Substitutions in a nanobody directed at a hemerythrin-like protein

The target is a hemerythrin-like domain-containing protein from Bacteroidota.

Target sequence: MAKKLINWTERYSVFYDEIDKQHKKLIDMINELYDSFSNGKANEVLEEILLRMIKYTDYHFKTEEKYFAKYSFSDEKAHIKEHEEFVLEVSKFYDDFKKKNLNLSYEVMNFLRTWLLKHILGSDKKYTNEFKLKNIKEL

Starting nanobody, numbered sequentially along the chain: QVQLQESGGGLVQAGGSLRLSCAASGSDILYMSMGWYRQAPGKQREFVAISLRKGTIYAGSVKGRFTISRDNAKNTVYLQMNSLEPEDTAVYYCNVSDGGEDYWGQGTQVTVSA

Computed backbone of the complex, before any changes:
Amino acid sequence: MAKKLINWTERYSVFYDEIDKQHKKLIDMINELYDSFSNGKANEVLEEILLRMIKYTDYHFKTEEKYFAKYSFSDEKAHIKEHEEFVLEVSKFYDDFKKKNLNLSYEVMNFLRTWLLKHILGSDKKYTNEFKLKNIKEL
Amino acid sequence: QVQLQESGGGLVQAGGSLRLSCAASGSDILYMSMGWYRQAPGKQREFVAISLRKGTIYAGSVKGRFTISRDNAKNTVYLQMNSLEPEDTAVYYCNVSDGGEDYWGQGTQVTVSA
Repeated sequence: MAKKLINWTERYSVFYDEIDKQHKKLIDMINELYDSFSNGKANEVLEEILLRMIKYTDYHFKTEEKYFAKYSFSDEKAHIKEHEEFVLEVSKFYDDFKKKNLNLSYEVMNFLRTWLLKHILGSDKKYTNEFKLKNIKEL
Repeated sequence: QVQLQESGGGLVQAGGSLRLSCAASGSDILYMSMGWYRQAPGKQREFVAISLRKGTIYAGSVKGRFTISRDNAKNTVYLQMNSLEPEDTAVYYCNVSDGGEDYWGQGTQVTVSA
């Protein structure tokens, strides 16, 4: 039975289907990493999942930032800074993981979960609420 | 559908340099993740480098020696390989990802002689 770190609930919805689908995909990748880690998979397997997750995160952030520019999101700079800081943090973790200075751990898994959920429930809802007030029905 | 064509591989002596190119067609790759992987005979394909919107990630074995870059106007990603070692001998593959699909080139052979 696959172990899940995050179970999607509708409280995580940010109204727009495209963004919800991408958030669900990120959650699936975090759950895949968690399941493989919890089952003691080899570092090569964990590395592959982590790299796929990083690539998808970059794609997801580009999607949101495209819409920030298109619809003139008022807090665009702060939100982009959050995106950049997360990518830097995960890149540092990846570098340390490859040098064997840091193994994947429950603390790292909890960081990924906590950051993602806080970002969705806080910063992402800020922009999607602004878009709703601007009567933007679909992205 | 994205199609990828690698070029620039070849035979080089240890300590030398090569520049690999990956030309993309079929879609604009500006918004995609782009990277390089390699596969030595009898081994699994391994990560080399990824170009992100902000920043890059390198495998530990190539960091400081290899540089990934992109030219969005030419729809092309590059891998500059310096200080090559025999252990760098492999088929090098370009990878582009659009979040749902991974696209791979056919590969280009790099052989580093002692």

All structures here are modeled, and every effect on binding is a prediction drawn from them rather than a measurement.

1. The first candidate adds S33G in CDR1 and I57P in CDR2 to the starting nanobody, which serves as the template, and the pair is predicted to be neutral. Glycine gives up the hydrogen bond from binder S33 to the backbone of target K55. Binder I57 lies against target I54, S91 and Y94, of which proline keeps only Y94. New contacts, including a salt bridge from binder R53 to target D58, may offset these losses. The template is unchanged.

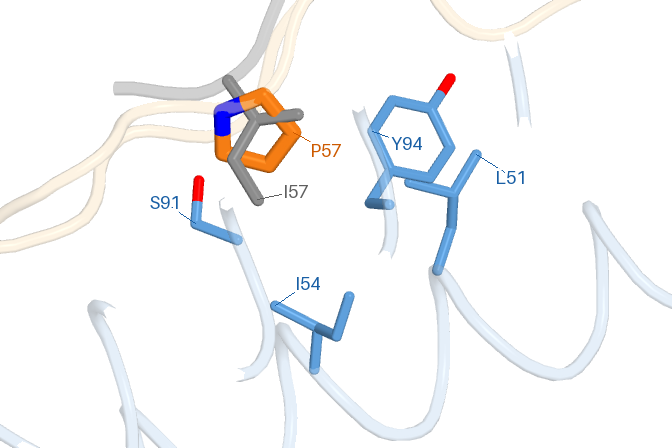
Binder I57P beside target L51, I54, S91 and Y94, with the old side chain in gray, the new one in orange and target residues in blue. In every panel, a dashed line is a polar contact in that particular model; a bond that most other predictions lack is treated as absent in the text.

2. With I57T alone, computed binding goes down sharply. Threonine is branched like isoleucine, but smaller and polar, and probably a poor partner for the nonpolar surfaces of target I54 and Y94. This remains an inference, because the candidate cannot be placed reliably on the target. The template keeps I57.

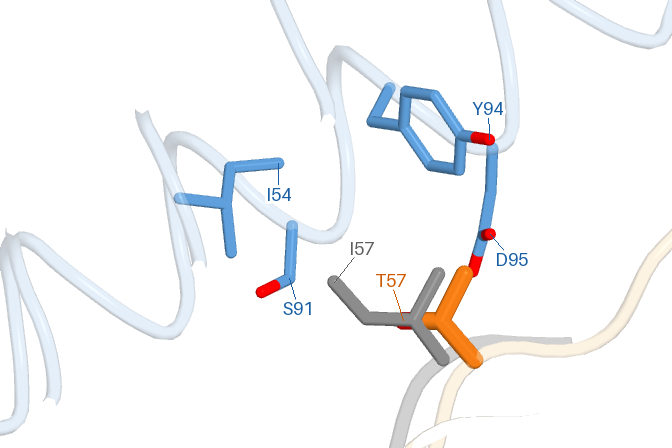
Binder I57T with target I54, S91, Y94 and D95.

3. Combining S33P with I57N is predicted to be highly deleterious. Again no dependable model of the complex emerges, and the candidate is dropped. A second poor result with a polar residue at binder position 57 suggests that this site needs nonpolar character, which proline retained in candidate 1. However, S33P could also contribute by distorting CDR1.

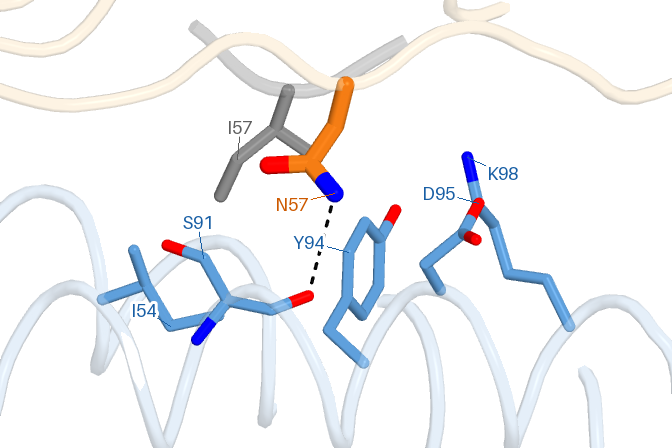
Binder I57N near target I54, S91, Y94, D95 and K98.

4. The CDR2 substitution R53E is predicted to destabilize the complex. Binder R53 forms a salt bridge with target E65. Glutamate preserves the backbone hydrogen bond to target D58 and the contact with target K62, but sets a negative charge beside E65. Exchanging attraction for repulsion is the likely cost, and the template stands.

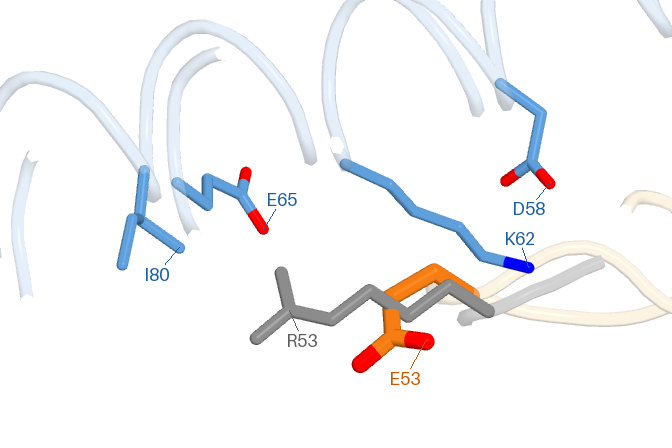
Binder R53E among target D58, K62, E65 and I80.

5. Computed binding goes up with D98L in CDR3. The aspartate only grazes target Y59, whereas leucine settles against it, as suits a nonpolar side chain beside an aromatic ring. Binder S97 also gains contact with target K55, and in this model binder R70 is no longer close to the like charge of target K62. Better packing plausibly accounts for the gain, and this candidate becomes the template.

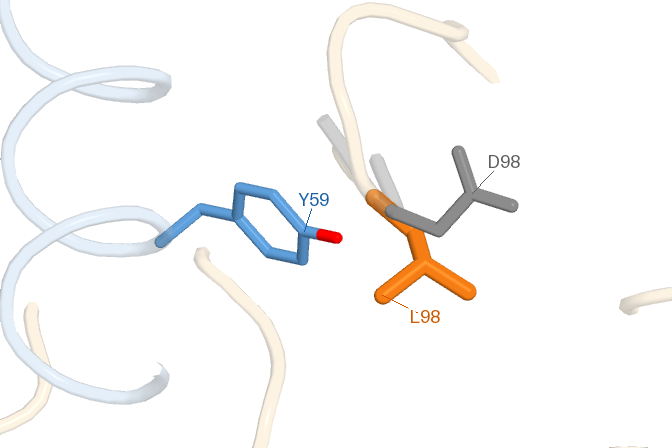
Binder D98L next to target Y59.

6. D102E, also in CDR3, is predicted to be beneficial. Both acids form a salt bridge with target K55, although the longer glutamate may reach it with better geometry. In CDR1, binder Y31 gains packing against target Y59 and K66 and a hydrogen bond to K66, so part of the effect may be indirect. E102 joins L98 in the template.

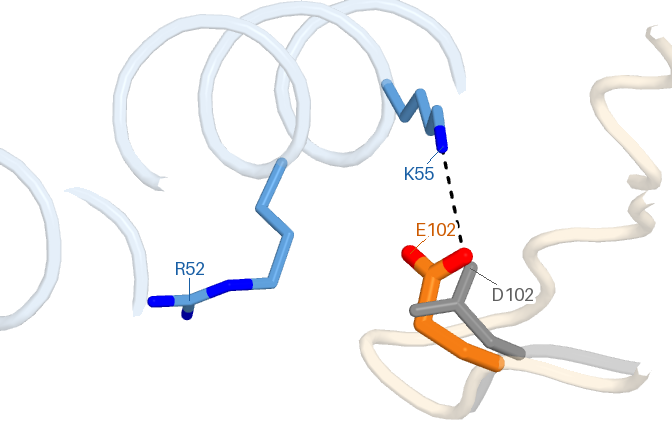
Binder D102E with target R52 and K55.

7. Introducing Y31W in CDR1 with G99F in CDR3 is predicted to be harmful. Tryptophan covers the same target residues as tyrosine (Y59, K62, T63 and K66) but loses the hydrogen bond to K66. Binder F99 meets target Y59 while binder L98 loses it, suggesting that the neighbors compete for one surface. The backbone hydrogen bond from binder M32 to target K62 also disappears. The two effects cannot be separated, and neither substitution is kept.

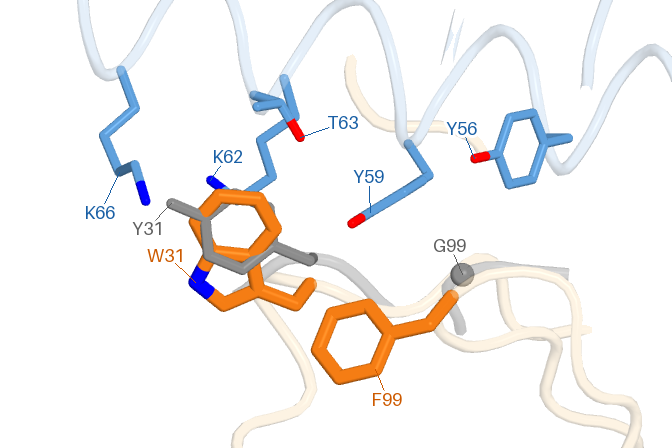
Binder Y31W and G99F alongside target Y56, Y59, K62, T63 and K66.

8. The adjacent CDR2 substitutions R53K and K54H are predicted to stabilize the complex. Lysine at binder position 53 preserves the salt bridge to target E65 and the backbone hydrogen bond to target D58. Both positions give up salt bridges to target E84, but histidine hydrogen bonds to E65 and nestles against target E65, H83, E84 and V87. The ring's broader fit may outweigh the lost charge pairs, though neither substitution is tested alone. Both enter the template.

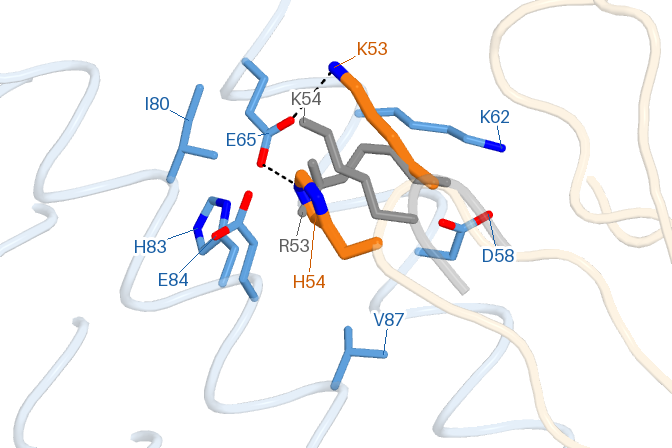
Binder R53K and K54H among target D58, K62, E65, H83, E84 and V87.

9. S33A leaves computed binding about where it was. In the template, binder S33 hydrogen bonds to target D58 and the backbone of target K55. Alanine makes neither bond, and binder L52 slips away from target I54. These bonds may do little more than repay the cost of removing water from the hydroxyl. The template retains serine.

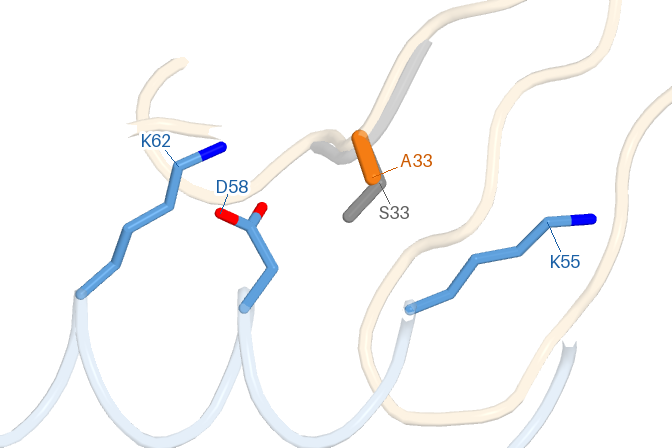
Binder S33A near target K55, D58 and K62.

10. When Y31D is paired with K53Y, computed binding goes down. The short aspartate loses the hydrogen bond to target K66 and nearly all the packing of binder Y31. Tyrosine at binder position 53 cannot form the salt bridge to target E65. Either loss could be responsible, and new contacts from binder H54 to target D58 and F61 apparently fail to compensate. The candidate is set aside.

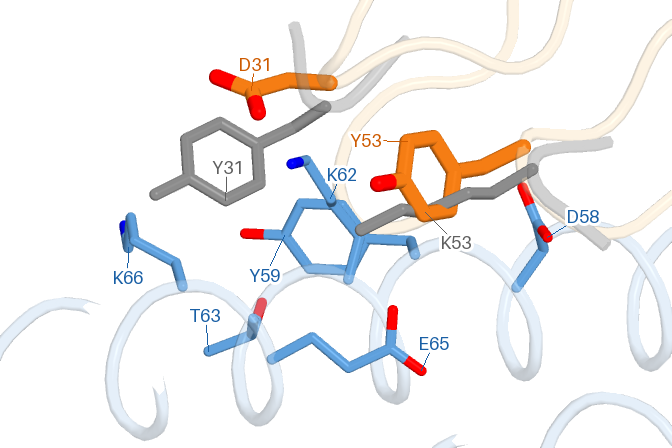
Binder K53Y and Y31D with target D58, Y59, K62, T63, E65 and K66.

11. A candidate carrying Y31F and, in CDR3, N95G is predicted to bind about as well as the template. Phenylalanine maintains the ring's packing without the hydrogen bond to target K66, and glycine abandons the hydrogen bond from binder N95 to target K55. The ring therefore seems more important than its hydroxyl, although a new backbone hydrogen bond from binder L30 to target K62 may mask a cost. Neither substitution is adopted.

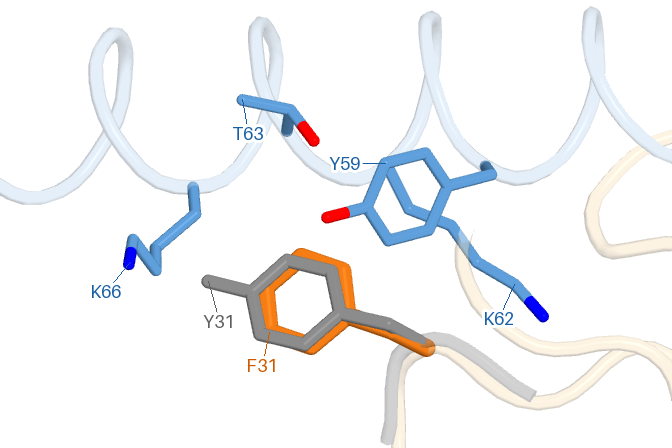
Binder Y31F beside target Y59, K62, T63 and K66.

12. Y58Q in CDR2 is predicted to be harmless. Tyrosine and glutamine alike only skim target Y94 and D95, so there is probably little to gain or lose in this exchange. The template stays as it is.

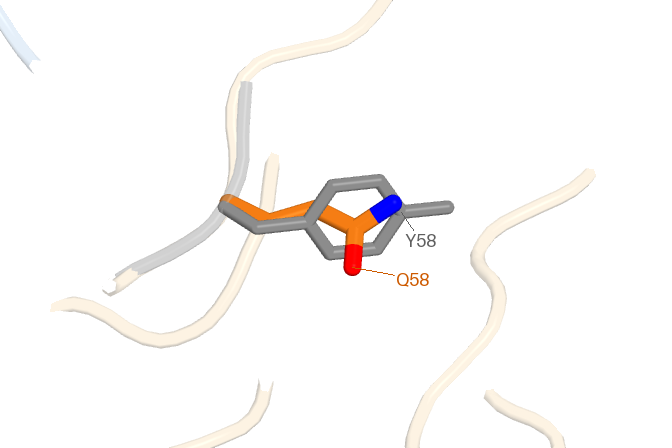
Binder Y58Q, with no target residue near enough to be drawn.

13. Together, Y31D and the CDR2 substitution L52Y are predicted to destabilize the complex severely. Aspartate again forfeits the aromatic packing at binder position 31. Binder L52 rests on target I54 and D58, whereas the bulkier tyrosine trades I54 for target V87, and binder H54 loses contact with target H83. The drop exceeds that of candidate 10, which also carries Y31D, hinting that tyrosine fits position 52 poorly. Both substitutions are discarded.

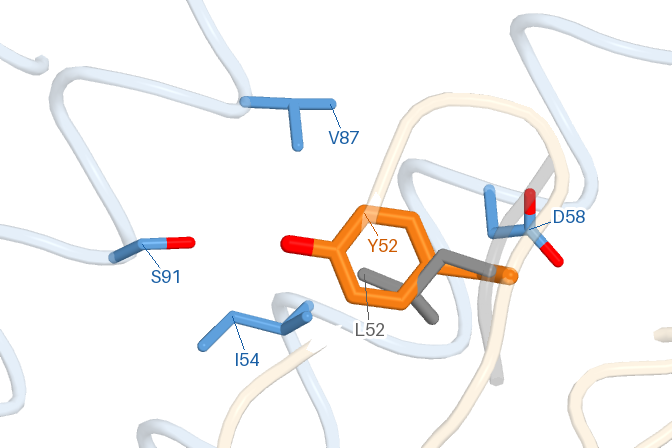
Binder L52Y with target I54, D58, V87 and S91.

14. L52V combined with N95W is predicted to be very harmful. The shorter valine still touches target D58 but no longer reaches target I54. Tryptophan leans on target K55 in place of the asparagine's hydrogen bond, and binder Y31 loses its packing against target Y59, K62 and T63. Both replacements of binder L52 thus lose target I54, which suggests that leucine has a suitable reach, but the bulk of tryptophan could also explain this result. The template is retained.

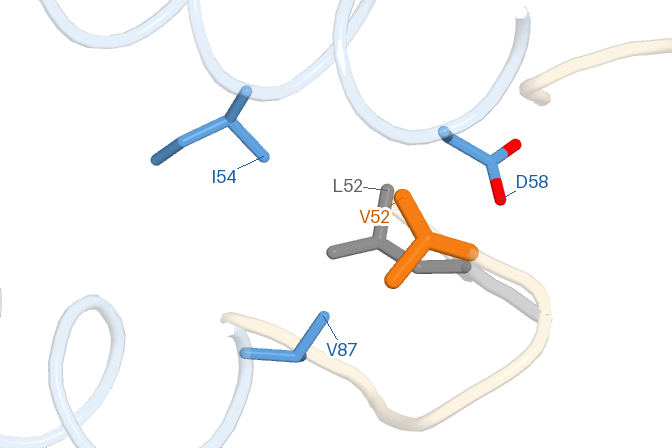
Binder L52V near target I54, D58 and V87.

15. The pairing of Y31D with H54R is predicted to be deleterious. Arginine forms a salt bridge with target E65 and still touches target E84, but lacks the histidine's contacts with target H83 and V87. Binder D31 packs only against target Y59. Because every candidate containing Y31D fares poorly, the share due to arginine is uncertain. Neither is carried forward.

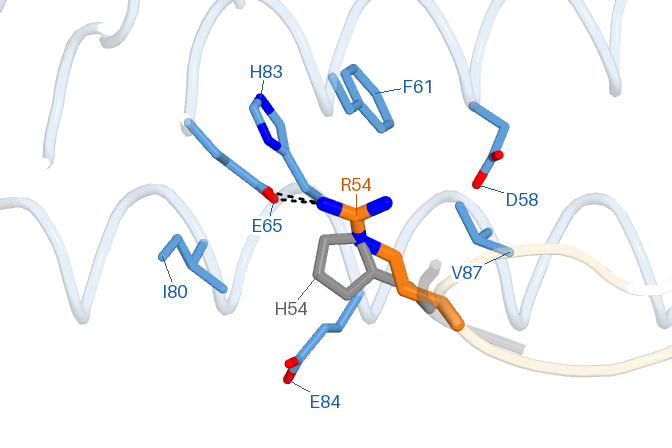
Binder H54R among target D58, F61, E65, H83, E84 and V87.

16. Computed binding holds roughly steady with S97A in CDR3. Alanine sits against target K55 as serine does, so the hydroxyl appears dispensable. Binder S33 loses its packing against that lysine at no evident cost. The template keeps S97.

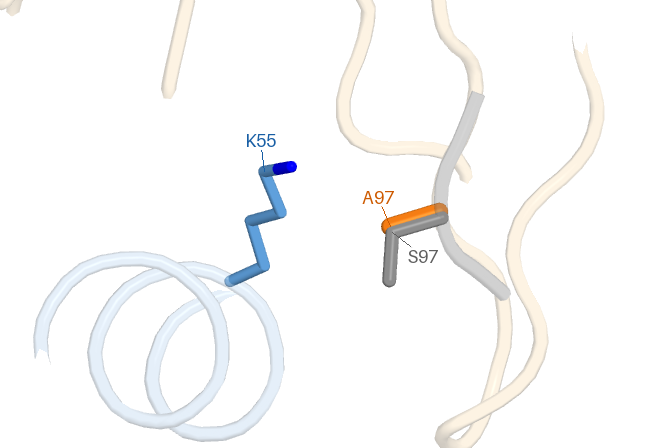
Binder S97A beside target K55.

17. T56S in CDR2 together with N95D in CDR3 is predicted to be neutral. Either residue at binder position 56 makes only glancing contact with target S91. Aspartate converts the hydrogen bond with target K55 into a salt bridge, which may add little because binder E102 already pairs with that lysine. The template is unchanged.

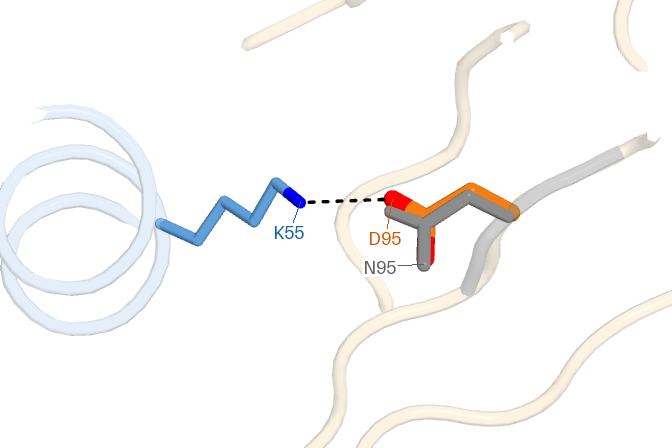
Binder N95D beside target K55.

The best design is candidate 8, which carries R53K, K54H, D98L and D102E and is predicted to bind far better than the starting nanobody, with a confidently modeled interface.

Final sequence: QVQLQESGGGLVQAGGSLRLSCAASGSDILYMSMGWYRQAPGKQREFVAISLKHGTIYAGSVKGRFTISRDNAKNTVYLQMNSLEPEDTAVYYCNVSLGGEEYWGQGTQVTVSA

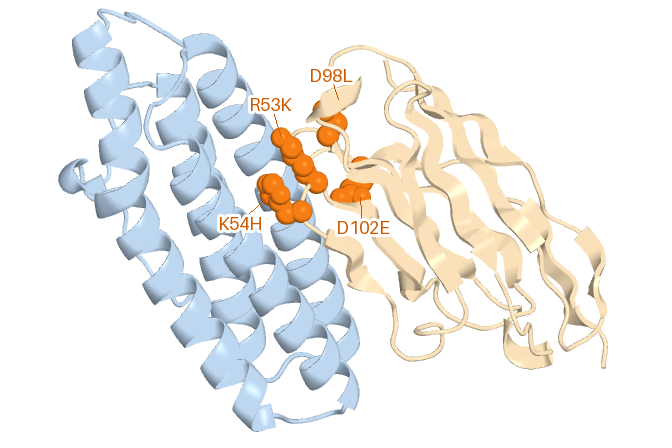
The whole final complex, with the target in pale blue, the binder in pale orange and the side chains that differ from the start as orange spheres.

Against this helical surface, the predictions favor nonpolar packing combined with matched charges. In CDR2, they favor isoleucine at binder position 57, against target I54, S91 and Y94, and probably leucine at 52, which also reaches I54. Binder framework residue F47 extends this patch over target L51 and Y94, though it is never varied. Around target E65, the favored combination is a positive side chain at binder position 53 and histidine at 54, whose ring also meets target H83, E84 and V87.

In the other loops, the predictions favor a tyrosine or phenylalanine ring at binder position 31, lying across target Y59, K62, T63 and K66, along with leucine at 98 for target Y59 and glutamate at 102 for target K55. Binder positions 33, 56, 58, 95 and 97 accept some small or polar replacements with little predicted change.

The predictions argue against a polar residue at binder position 57 and a negative charge at 53. Less certainly, since these appear only in pairs, they also disfavor aspartate at 31, a larger or smaller residue at 52, and bulky aromatics at 95 or 99.